Target, a universal stress protein from Noviherbaspirillum (possibly a single domain): MKILIALDGSDCSKLVQKYVTTHPALFDAPHDCMALTVVPDVPPHAAAVVGKNVVTNYIREEAEKVLSPVRRFFEENGYNIKTQFKHGHAPEIIAETATKGAYDLIVMGSHGHSALGSLVTGSVTAKVLAYCKVPVLIVR

Starting binder, a nanobody: EVQLVESGGGVVQPGGSLRLSCVASRIPVSEYFMAWYRQTPGNQRDWLATIRIDGKQVYADSVKGRFTVSRDNAKNTVYLQMNSLRPEDTALYYCRDNIFDYWGQGTLVTVSS

The two are predicted to dock like this:
Amino acid sequence: MKILIALDGSDCSKLVQKYVTTHPALFDAPHDCMALTVVPDVPPHAAAVVGKNVVTNYIREEAEKVLSPVRRFFEENGYNIKTQFKHGHAPEIIAETATKGAYDLIVMGSHGHSALGSLVTGSVTAKVLAYCKVPVLIVR
Amino acid sequence: EVQLVESGGGVVQPGGSLRLSCVASRIPVSEYFMAWYRQTPGNQRDWLATIRIDGKQVYADSVKGRFTVSRDNAKNTVYLQMNSLRPEDTALYYCRDNIFDYWGQGTLVTVSS
């Protein structure tokens, strides 16, 4: 089974990481897991001021802030998780990645960085559910 | 309250061996991902080894072949067998529950001639 795990480094994303490690029947080999983070685009005005190279490095650095701890967490618990980053509008990028990559399942938290609590689904999660037919496992 | 208590640290000569123990309370070690870390002054804690719930052992490249993690469920204890010790293995060694982030207080290992 191909599984896309969407992470943004929030507390809800850390719950997703712990859920994956405690459920090896779902996420361990032979299942193919990819951890994805989506960095928001730099506003065009700011991009024009600082230049293309600064923007490219900024996006890479922001992605590594999320993915480096993710790789470390999974390595320390015996999981070989692939990671990638993309930039853009998170719900659209997640849905597009899952559809075009022929993923069987999306795993994500109920909220991102601005979450109010576990009882309210975040806008990214709600939009992913609206944007594609790939089954979504929401960890709360 | 979960408690992890490490023991077995001490002074040992290079090339020597030492076995560390981590006794857990209020959690059965067989139901958790139990791990060993070490820390030298001024540095972050380095991961060494993990024993998974299913009993599989995972090692950092730096200690693979020299260190062995194991557990004794009857004693609710996790072990780290350290062989072929080197001066750079001198550190404070911690036991950790990697799922709920409980840490022990550490046991000091000194490797010197």

The site comprised the target's helical residues Lys18, Thr21, Thr22, Pro24, Phe73, Glu75, Glu76 and Asn77, and its loop residues Asp28, Gly78 and Tyr79. Both chains were numbered sequentially, and every substitution was in the binder. Structures and outcomes alike came from comparing computed models, not from measurement.

The first trial, F100L, replaced a CDR3 phenylalanine that had no consistent contact with the target. The predicted effect was positive, and the variant became the parent sequence. Leu100 had no consistent contact either, leaving the gain unexplained.

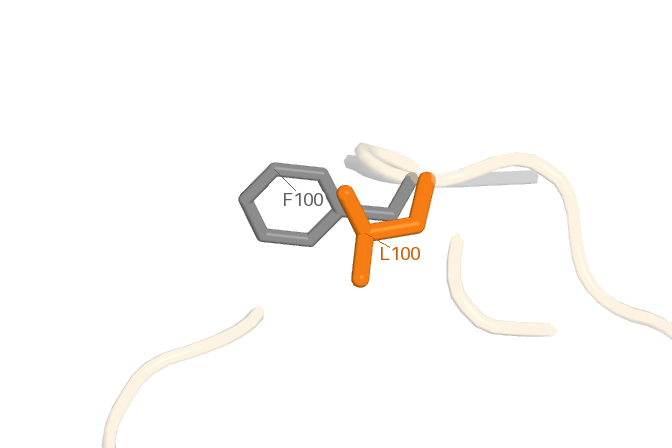
F100L, with no target residue near enough to draw; close-ups show old side chains gray, new ones orange and target residues blue. Here and below, any dashes link polar atoms that lie close in one sampled model; the description keeps to bonds found in a majority of the models.

T50L altered CDR2, where Thr50 hydrogen-bonded to the backbone of target Glu76. Computed binding went down, and threonine stayed. Leu50 rested against target Asn77, while binder Phe33 and Ile53 lost contacts. Leucine lacks a hydroxyl, so the missing hydrogen bond probably mattered.

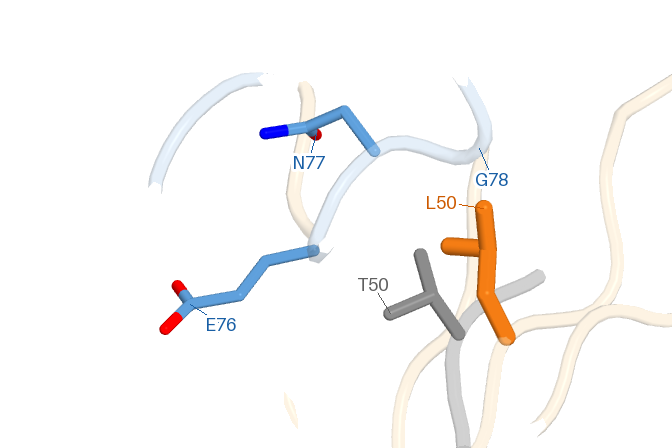
T50L beside target Glu76, Asn77 and Gly78.

R52F replaced a CDR2 arginine that formed a salt bridge with target Asp28, hydrogen-bonded to the Gly78 backbone and lay against Tyr79. The modelled interaction became far weaker, and the substitution was dropped. The variant could not be placed reliably, perhaps because a phenyl ring supplies neither polar interaction.

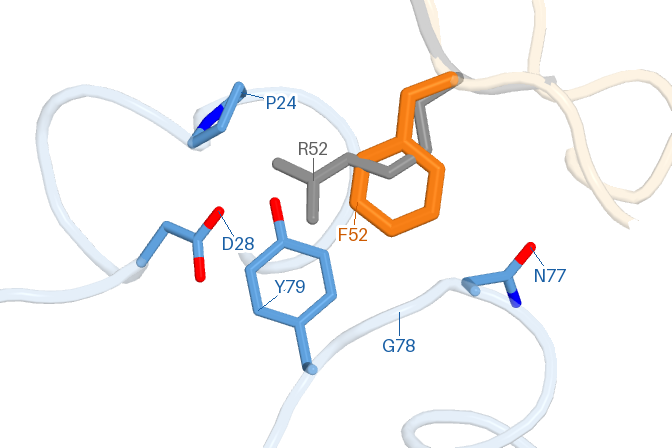
R52F overlaid on the parent pose, with target Asp28, Gly78 and Tyr79.

R52Y tried tyrosine in place of the same arginine and its three contacts. The predicted effect was strongly negative, so Arg52 remained. Again the binding mode was uncertain; a hydroxyl apparently could not stand in for the charged guanidinium group.

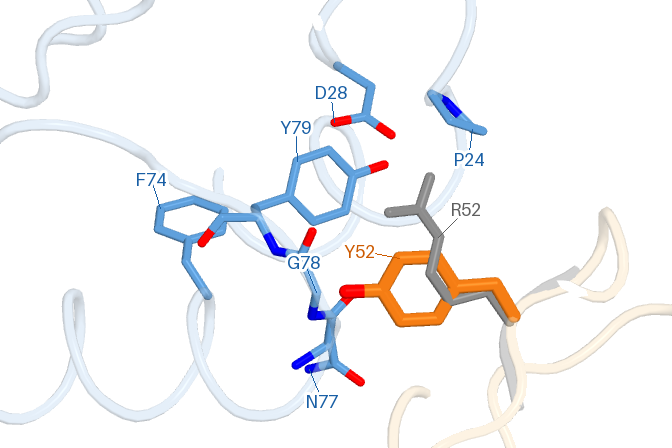
R52Y overlaid on the parent pose, with target Asp28, Phe74, Gly78 and Tyr79.

R52K kept the positive charge with which Arg52 met target Asp28. Computed binding fell sharply, and lysine was not adopted. Lys52 touched only Tyr79, suggesting that arginine's reach and multiple hydrogen-bond donors were needed to span Asp28 and Gly78.

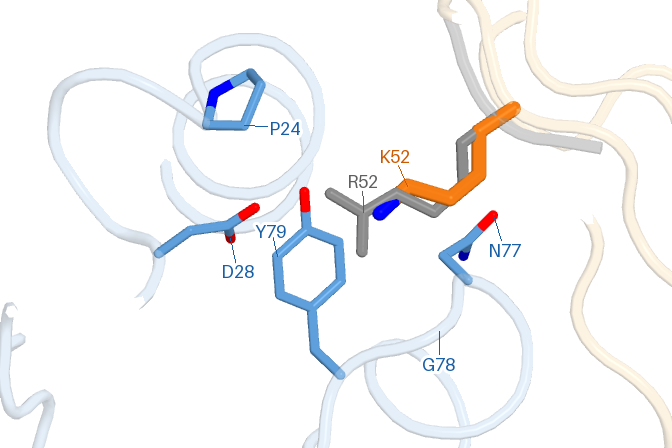
R52K with target Asp28, Gly78 and Tyr79.

Next, I53R changed a CDR2 isoleucine that leaned on target Thr22. Predicted binding was essentially unchanged, and the parent sequence stood. Arg53 preserved the contact and added a hydrogen bond to the Thr22 backbone, whose benefit may have been offset by immobilizing a flexible side chain.

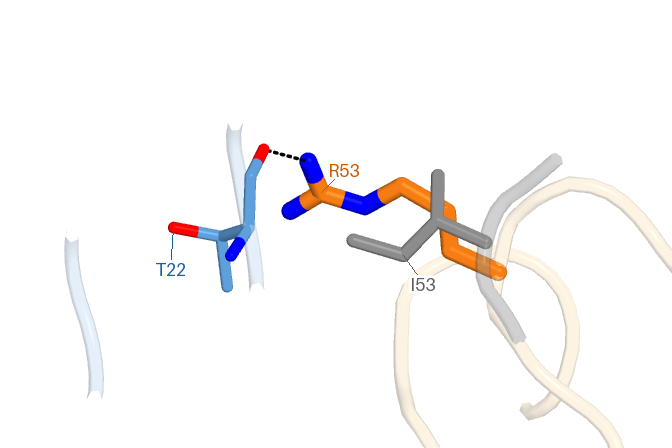
I53R next to target Thr22.

V58L enlarged a CDR2 valine that sat against target Gly78. By the model, this variant was less likely to bind, and it was set aside. Leu58 reached Asn77 as well as Gly78, but binder Trp47 lost a hydrogen bond to the Glu76 backbone, and Arg52 lost its hold on Gly78 and Tyr79. Leucine's shape may have displaced these neighbours.

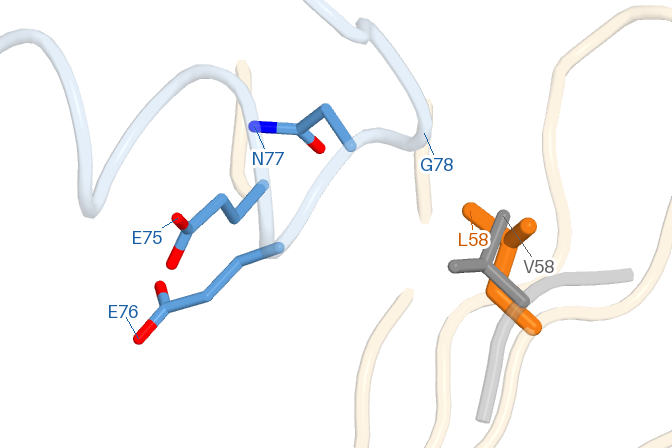
V58L with target Glu75, Glu76, Asn77 and Gly78.

In CDR1, F33P removed a ring that contacted target Thr21, Asn77 and Tyr79. The modelled interaction grew stronger, and proline was carried forward. Pro33 only grazed Thr21 and Asn77, but binder Ile53 now met target Pro24 and binder Ile99 met Lys18. Removing the phenyl ring may have let the surrounding loops settle closer.

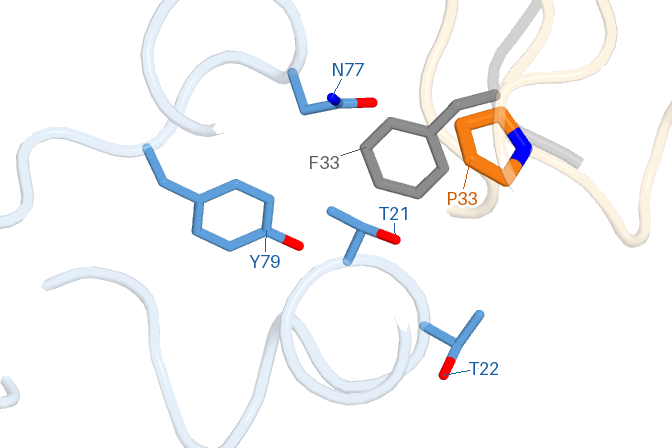
F33P with target Thr21, Thr22, Asn77 and Tyr79.

R52Q returned to Arg52, which now touched target Asn77 besides Asp28, Gly78 and Tyr79. Computed binding dropped steeply, and arginine was retained. Gln52 hydrogen-bonded to the Asn77 and Gly78 backbones, while binder Lys56 took up a salt bridge with Asp28. Dividing the work between residues apparently did not replace a single side chain linking these groups.

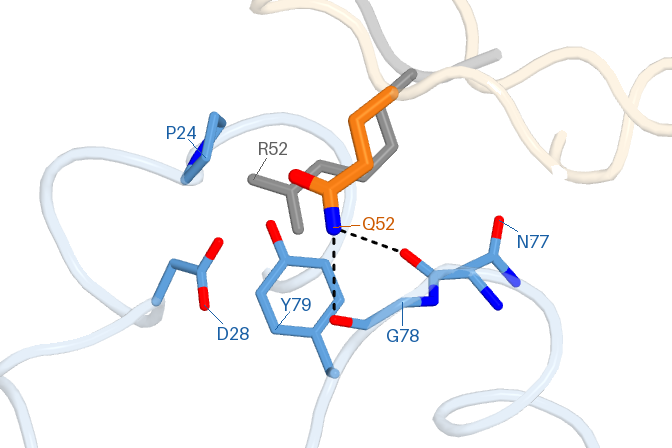
R52Q with target Asp28, Asn77, Gly78 and Tyr79.

P33R put a long, charged residue where proline brushed target Thr21 and Asn77. The variant was much less likely to bind, by the model, and was discarded. No dependable complex emerged; arginine may have been hard to accommodate among these largely uncharged residues.

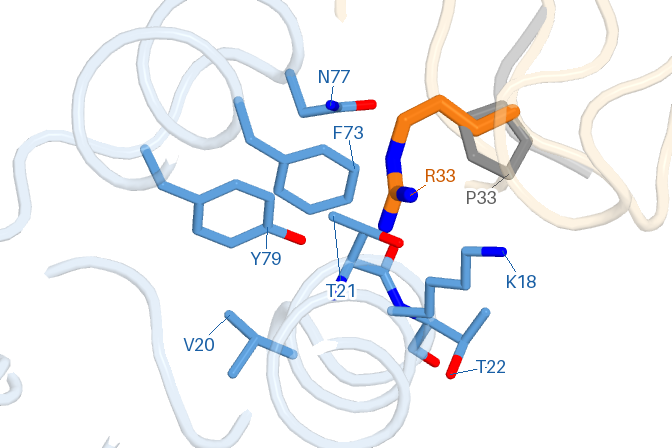
P33R overlaid on the parent pose, with target Lys18, Thr21, Asn77 and Tyr79.

V58D introduced an acid at the valine adjoining target Gly78. The predicted effect was negative, and Val58 stayed. Asp58 still touched Gly78, but Arg52 lost its Asn77 contact, and gains elsewhere, including a salt bridge from binder Lys56 to Asp28, did not compensate. Together with the leucine result, this suggested a preference for a compact, nonpolar residue.

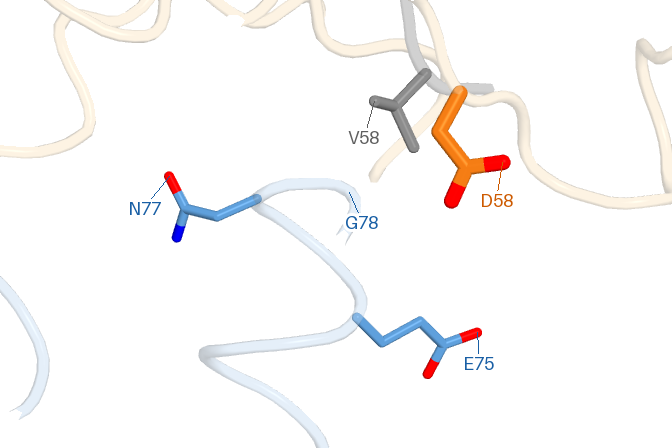
V58D with target Glu75, Asn77 and Gly78.

P33H placed an imidazole at the proline's light contact with target Thr21 and Asn77. Computed binding held about level, and proline was kept. His33 lay against both residues and hydrogen-bonded to the Thr21 backbone, but binder Ile53 and Asp54 lost Pro24, and Ile99 lost its packing against Lys18. These changes plausibly cancelled, so small size was not the only workable option here.

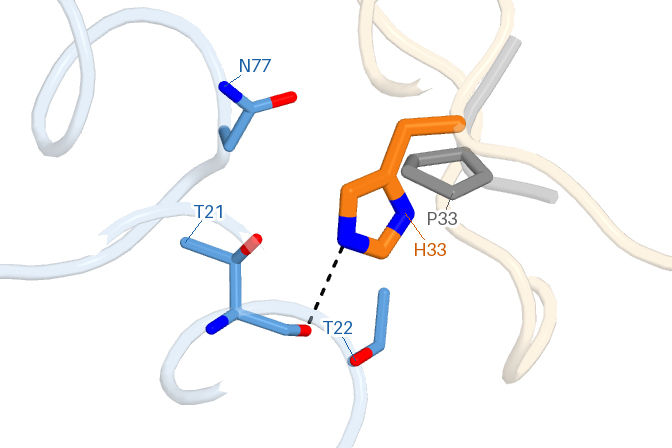
P33H with target Thr21, Thr22 and Asn77.

N98Y exchanged a CDR3 asparagine that hydrogen-bonded to target Asn77. Computed binding went up, and tyrosine joined the parent sequence. Tyr98 nestled against Phe73 and Asn77 and hydrogen-bonded to Glu76, while binder Pro33 closed on Thr21. An aromatic ring with a polar tip likely suited this mixed hydrophobic and polar patch.

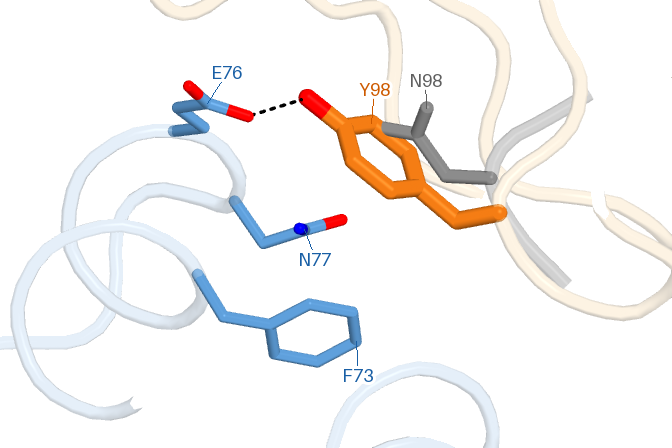
N98Y with target Phe73, Glu76 and Asn77.

I99T shortened a CDR3 isoleucine that lay against target Lys18 and Thr22 and bonded to Lys18 through its own backbone. The modelled interaction weakened, so isoleucine remained. Thr99 kept the backbone hydrogen bond but lost both packing contacts, and Arg52 lost Tyr79. Threonine probably offered too little nonpolar surface.

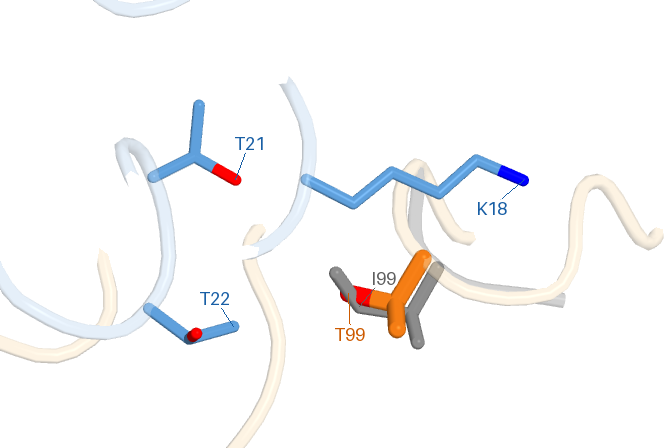
I99T with target Lys18, Thr21 and Thr22.

R52H substituted histidine for the arginine engaging target Asp28, Asn77, Gly78 and Tyr79. The predicted effect was large and negative, and the substitution was rejected. His52 hydrogen-bonded to the Thr21 backbone and touched Pro24, Asn77 and Tyr79, while binder Lys56 took over the Gly78 bond. The Asp28 salt bridge was gone, presumably because histidine is shorter and mostly neutral.

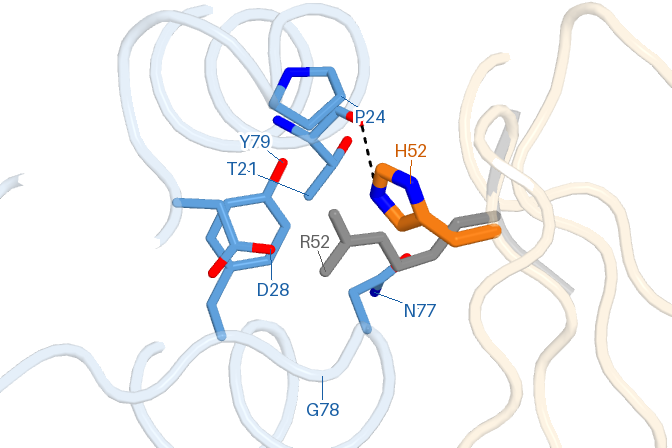
R52H with target Thr21, Pro24, Asp28, Asn77, Gly78 and Tyr79.

The best design carried F33P, N98Y and F100L. Its interface was modelled with confidence, and its predicted binding was far stronger than that of the starting nanobody.

Final sequence: EVQLVESGGGVVQPGGSLRLSCVASRIPVSEYPMAWYRQTPGNQRDWLATIRIDGKQVYADSVKGRFTVSRDNAKNTVYLQMNSLRPEDTALYYCRDYILDYWGQGTLVTVSS

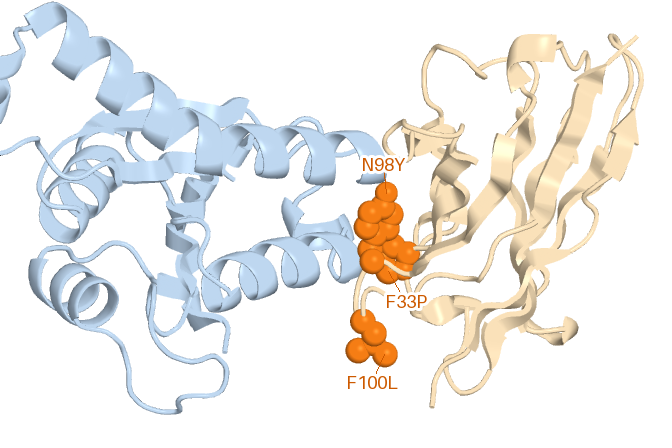
The final complex, with the target pale blue, the binder pale orange and side chains differing from the start as orange spheres.

Above all, the predictions favored arginine at binder position 52, linking target Asp28 to the Gly78 backbone; aromatic, amide and even lysine replacements were all costly. They also favored tyrosine at 98 against Phe73, Glu76 and Asn77, a hydrogen-bonding threonine at 50, compact valine at 58 against Gly78, and hydrophobic isoleucine at 99 against Lys18 and Thr22. Position 33 suited proline or histidine, position 53 accepted isoleucine or arginine, and leucine was preferred at 100 for no evident reason. The binder's Tyr37 and Trp47 against Glu76, Asp54 against Pro24, and Asp101 paired with Lys18 completed the interface but were never varied. The models argued against arginine at 33, leucine at 50, leucine or aspartate at 58, threonine at 99, and any new contact gained at the expense of those made by Arg52.